Biochemist: This site on 6,7-dimethyl-8-ribityllumazine synthase from Actinomycetes sets greasy phenylalanines among charged side chains. How does a minibinder cover the rings while accommodating the charges?

The target is: MTVTHARRVVVVASTWHDEAAGGLIRGAEGALGRAGVDYSLVRVSSTFHLPVVVKTAARSGADAVVALGVIVRGNSPRFEFFSEAVTSGLMAVAVETGTPVGFGVLIVDDEAQAHDRAGFADSRESKGWESAESALDALRACDELRAASGGSDVV

The starting binder is: SDEEEIRDIKSLQLLVLAQKLKQLADVIAEGGADMPAQAAAILQKMVFVTRIYVKYRRKKEAEAQQ

Predicted starting complex, target first:
Amino acid sequence: MTVTHARRVVVVASTWHDEAAGGLIRGAEGALGRAGVDYSLVRVSSTFHLPVVVKTAARSGADAVVALGVIVRGNSPRFEFFSEAVTSGLMAVAVETGTPVGFGVLIVDDEAQAHDRAGFADSRESKGWESAESALDALRACDELRAASGGSDVV
Amino acid sequence: SDEEEIRDIKSLQLLVLAQKLKQLADVIAEGGADMPAQAAAILQKMVFVTRIYVKYRRKKEAEAQQ
């Protein structure tokens, strides 16, 4: 590993379903802290806005972004359409910008399932931690490819 | 209201279809070895989304006629 240190990660988290969102944030911050990676946190009120804010972070110098949010099933097809729209929007940002995006959006049937994946002491999973690790792994892979193709530009 | 709900759900459904249409166009333009399978998966999702919306609208129309 060679040329760049000082990688910057932006965590973008919606505030809806505040308890589970808090667990996601703590998990992502834990993983980034263990990796020794500089990061900042941006809050947004709706999971609907995650793609646009993530894209802004990617276009503004973030080396990777971690997107955190919660979508809980209701009694209409809003759940299916909303979750698909957000997922597709985040994937499009990653591909269009070439910036790794960790997908930490909980898409769940109820609040208990959200809790169980949000990294509390009694949770089965920490999606916040996992999505941050995934973003860092993708960043590492991209860096390796860029280093292999960039070669030396020495003068 | 039901009218506001229907408009919201319609808008989200149309957004998903627009996203899938763009994805389909990108997959076809790329043209790799996986293109037929990728295009089929996108089309299947578009059909699924449409069927969900039609079922929802039929349910709402039936409720309005009570």

Structural biologist: All the structures and outcomes here are computed predictions, untested by experiment. The binder's first helix lays Ile9, Leu12, Leu15 and Val16 across a patch that includes target Phe48, Phe81 and Phe82, while its Asp8 and Lys20 form salt bridges with target Arg78 and Glu84. Its second helix covers target Pro77 and Phe81. Each variant is compared with its parent, the best design so far.

Biochemist: What do Q19N and V49M do?

Structural biologist: They are predicted to impair binding, so the start remains the parent. Binder Gln19 hydrogen-bonds to the backbone of target Ala85, and binder Val49 touches target Phe81. The shorter asparagine may not reach that backbone, but the variant cannot be placed reliably.

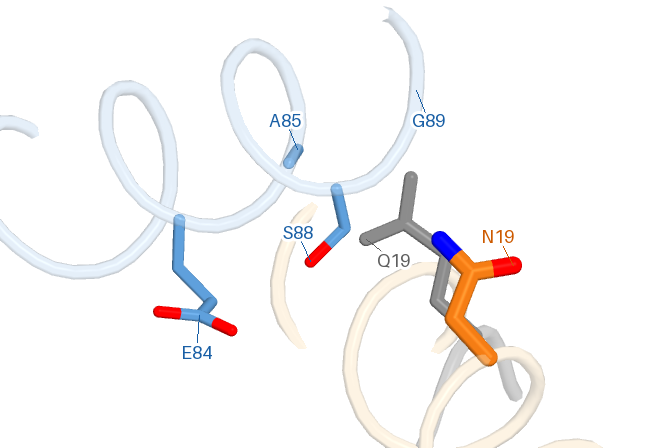
Q19N beside target Glu84, Ala85, Ser88 and Gly89, with the old side chain gray, the new one orange and target residues blue. Dashes in these pictures mark polar contacts in a single prediction; a bond that most other predictions lack is treated as absent in the text.

Biochemist: And Q13F with Q23E?

Structural biologist: A large predicted gain, and both carry forward. Binder position 13 still meets target Phe81, now with an aromatic ring replacing a polar amide, plausibly a better match. Position 23 only grazes target Ser88 either way, though its contribution cannot be separated.

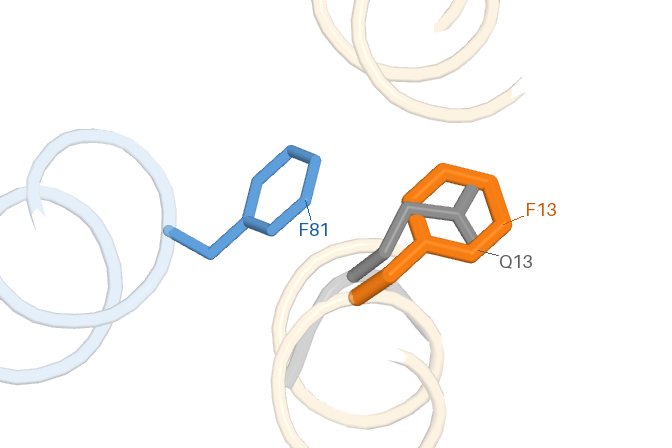
Q13F beside target Phe81.

Biochemist: How about V49Y and Y56W, on the second helix?

Structural biologist: Predicted binding is improved, making this the parent. Where valine reaches only target Phe81, binder Tyr49 also lies against target Glu80 and Glu84, hydrogen-bonding to the latter. A ring with a polar tip seems suited to this mixed surface. Position 56 stays on target Pro77, while binder Lys45 loses a salt bridge to target Glu84.

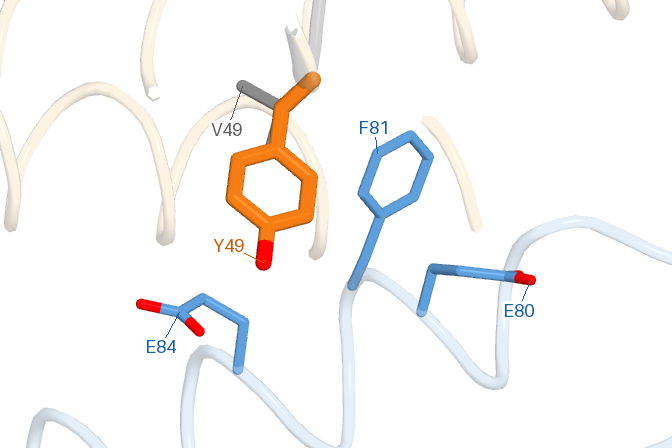
V49Y with target Glu80, Phe81 and Glu84.

Biochemist: What happens with K22N and Y49H?

Structural biologist: This variant scores below the parent. Binder His49 keeps target Phe81 and Glu84 as neighbors but loses the hydrogen bond and the Glu80 contact, perhaps through shorter reach. Binder Asn22 gives up a marginal contact with target Glu96, and the salt bridge to target Arg78 also goes.

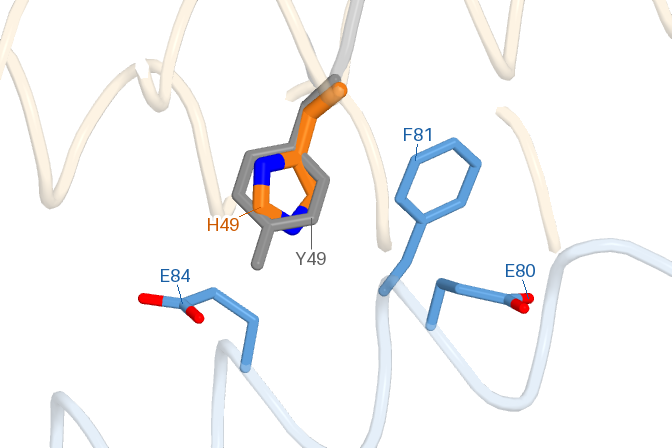
Y49H with target Glu80, Phe81 and Glu84.

Biochemist: And K20Y with Y53W?

Structural biologist: Predicted binding is reduced. Binder Tyr20 hydrogen-bonds to target Glu84 but lacks lysine's salt bridge there and its hydrogen bond to target Ser88. Binder Trp53 still meets target Phe81. The missing charge may matter, although other first-helix contacts disappear too.

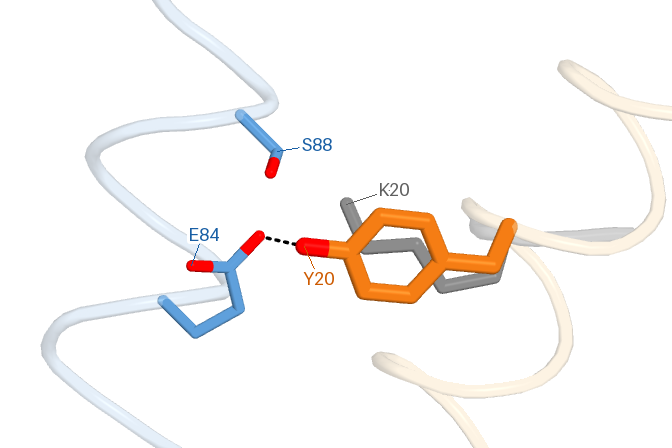
K20Y beside target Glu84 and Ser88.

Biochemist: What about F13W and I52Y?

Structural biologist: A large predicted loss. Binder Trp13 stays on target Phe81, whereas position 52 leaves that ring and hydrogen-bonds to target Glu80. The bulkier pair may fit poorly around Phe81, despite the added bond.

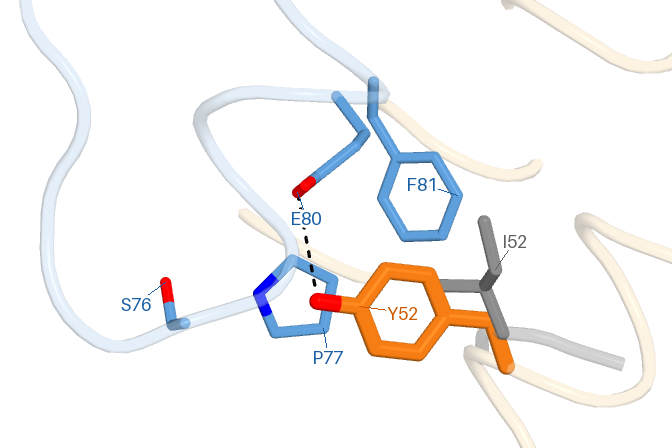
I52Y with target Ser76, Pro77, Glu80 and Phe81.

Biochemist: How do V16Y and Q19G fare?

Structural biologist: The variant is predicted to bind far worse and has no trustworthy placement. Binder Val16 sits among target Phe81, Glu84 and Ala85, where tyrosine may be too large. Glycine removes the side chain that bonds to the target backbone, and it generally destabilizes helices.

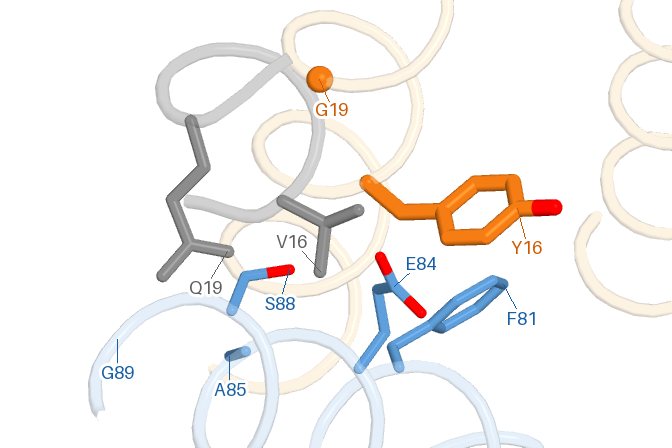
V16Y and Q19G with target Phe81, Glu84, Ala85, Ser88 and Gly89.

Biochemist: And L12M with Y53V?

Structural biologist: That scores far below the parent. Binder Met12 keeps leucine's contacts with target Phe48, Arg78 and Phe82 and adds Phe81, which binder Val53 still touches. However, binder Ile52 loses target Phe81, and binder Glu23 sits near the like-charged target Glu84. A flexible chain and a lost ring may together unsettle the packing.

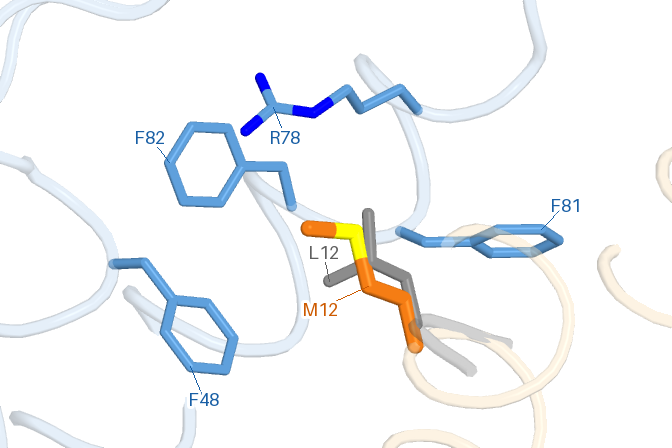
L12M among target Phe48, Arg78, Phe81 and Phe82.

Biochemist: What do E5V and L12A give?

Structural biologist: Predicted binding is greatly reduced. Binder Ala12 retains only target Phe82, and binder Leu15 slips off target Ala85. Position 5 loses just a glancing contact with target Ser76, so an underfilled hydrophobic patch is the likelier cause.

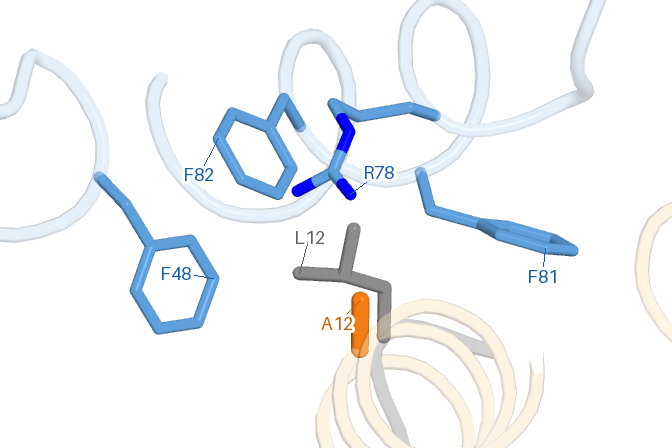
L12A among target Phe48, Arg78, Phe81 and Phe82.

Biochemist: And D8L with I52M?

Structural biologist: They are predicted to impair binding. Binder Leu8 rests against target Arg78 but cannot pair with its charge as aspartate does. Binder Met52 adds target Glu80 to its Pro77 and Phe81 contacts, apparently without compensating. The parent stays.

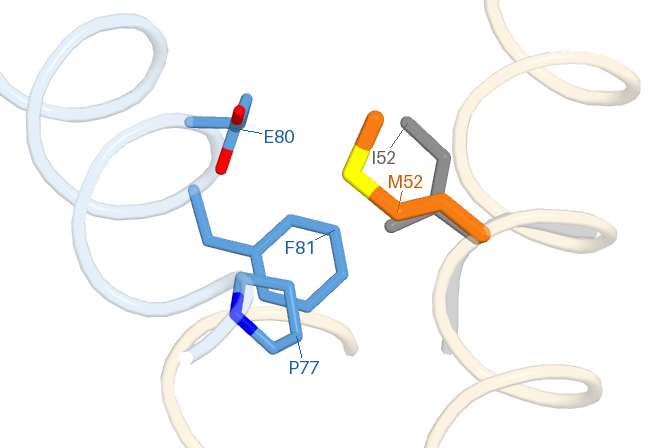
I52M with target Pro77, Glu80 and Phe81.

Biochemist: What about I52L and W56Y?

Structural biologist: This variant is predicted to bind better and becomes the parent. Binder Leu52 keeps target Pro77 and Phe81 and adds Glu80, while the restored Tyr56 covers target Pro77 as tryptophan does. Leucine's shape or helix preference may help, but methionine reaches the same residues, so contacts alone do not explain the gain.

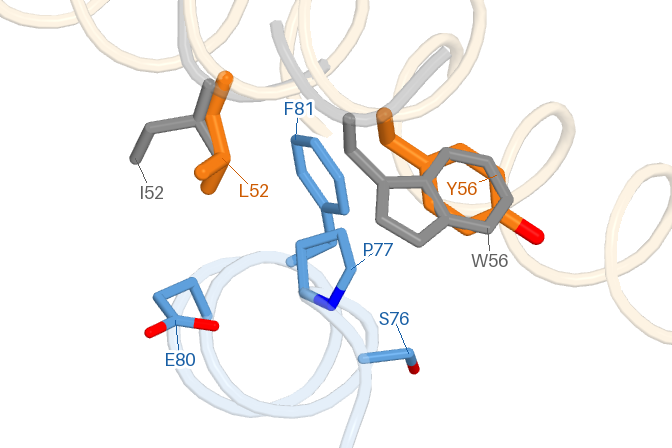
I52L and W56Y with target Ser76, Pro77, Glu80 and Phe81.

Biochemist: How does K20E with K45T compare?

Structural biologist: It brings a large predicted loss, and its binding geometry is uncertain. In the parent, binder Lys20 pairs with target Glu84, and binder Lys45 lies at its fringe. Removing both positive charges and adding a negative one probably turns attraction into repulsion.

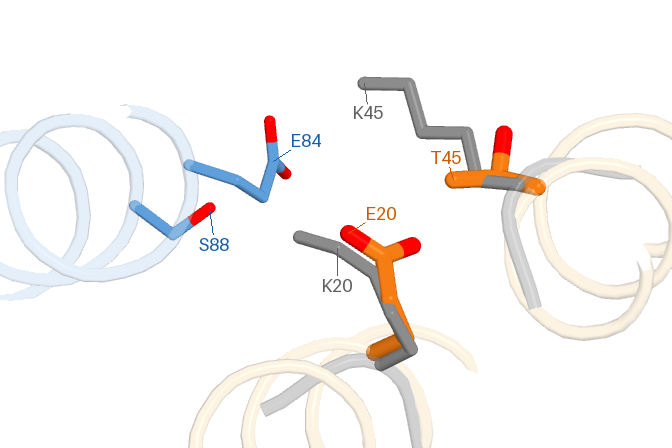
K20E and K45T laid onto the parent's pose, with target Glu84 and Ser88.

Biochemist: And K20H with Y53F?

Structural biologist: Predicted binding is reduced. Binder His20, likely neutral, hydrogen-bonds to target Glu84 without the salt bridge or the bond to target Ser88, echoing tyrosine there. Binder Phe53 stays on target Phe81, but binder Leu15 and Gln19 lose their packing against target Ala85.

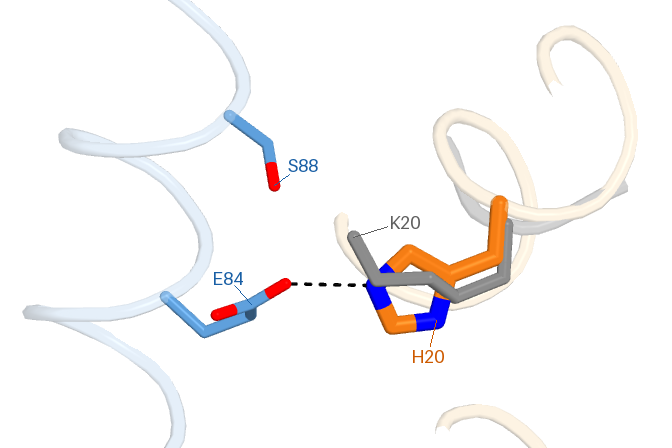
K20H beside target Glu84 and Ser88.

Biochemist: What of Y49H with Y56W?

Structural biologist: It scores below the parent. Binder His49 again lacks the contact with target Glu80 and the hydrogen bond to Glu84. Binder Trp56 adds target Ser76, and binder Lys45 pairs with target Glu84, but these seem insufficient to compensate.

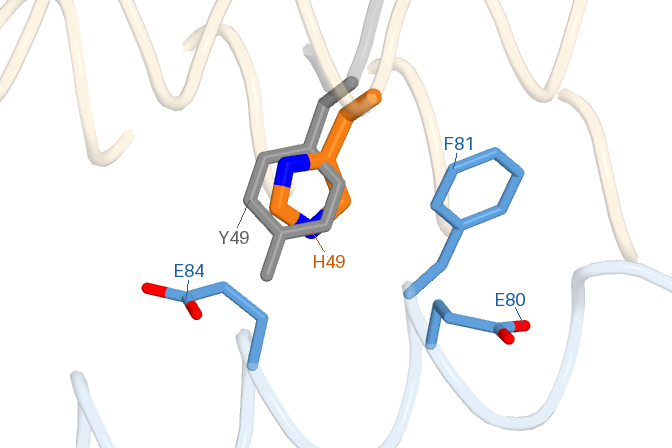
Y49H with target Glu80, Phe81 and Glu84.

Biochemist: And Y49L with L52I?

Structural biologist: A predicted loss. Binder Leu49 touches only target Phe81, while Ile52 keeps the same partners as Leu52. That suggests tyrosine's reach and hydroxyl matter, though neither substitution is isolated and the salt bridge to target Arg78 also disappears.

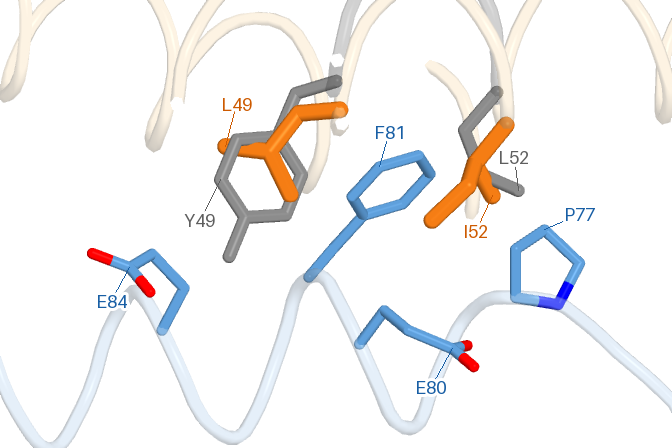
L52I and Y49L with target Pro77, Glu80, Phe81 and Glu84.

Biochemist: What do E5D and Q19D do?

Structural biologist: They are predicted to impair binding severely. Binder Asp19 loses the backbone hydrogen bond to target Ala85 and puts negative charge near target Glu84, probably repelling it. Binder Asp5 takes over the salt bridge to target Arg78 from Asp8, so that pairing is merely exchanged.

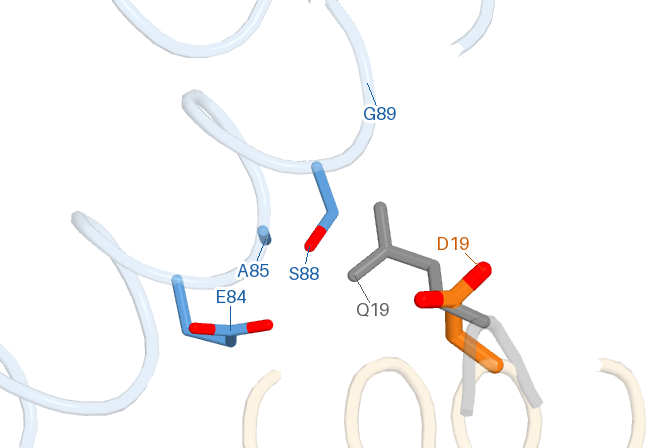
Q19D beside target Glu84, Ala85, Ser88 and Gly89.

Biochemist: Which design comes out best overall?

Structural biologist: The one carrying Q13F, Q23E, V49Y and I52L, with position 56 back at tyrosine. It is predicted to bind far better than the start, with a confidently modelled interface.

Its sequence is: SDEEEIRDIKSLFLLVLAQKLKELADVIAEGGADMPAQAAAILQKMVFYTRLYVKYRRKKEAEAQQ

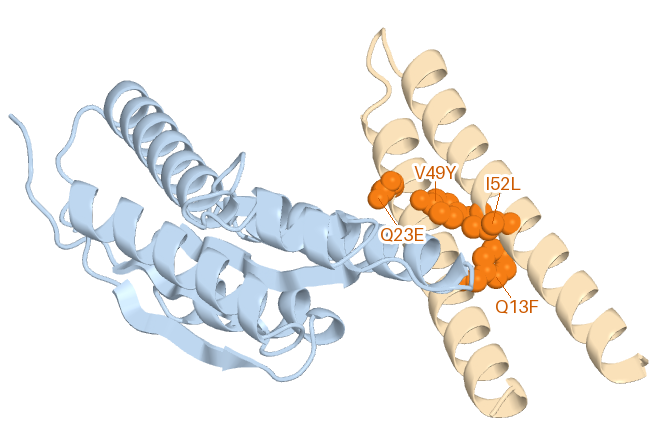
The final complex, with the target pale blue, the binder pale orange and side chains that differ from the start as orange spheres.

Biochemist: So what does this target want from a binder?

Structural biologist: The substitutions come in pairs, so individual preferences are inferences. The predictions favor surrounding target Phe81 with binder Ile9, Phe13, Val16, Tyr49, Leu52 and Tyr53, with leucines at 12 and 15 against target Phe48 and an aromatic ring at 56 over target Pro77.

Around that core, they favor matched polar partners: binder Asp8 for target Arg78, binder Gln19 for the backbone of target Ala85, and binder Lys20 and Tyr49 for target Glu84. They disfavor acidic side chains at binder positions 19 and 20, shrinking 12 or 49, and bulky rings at 16 or 52.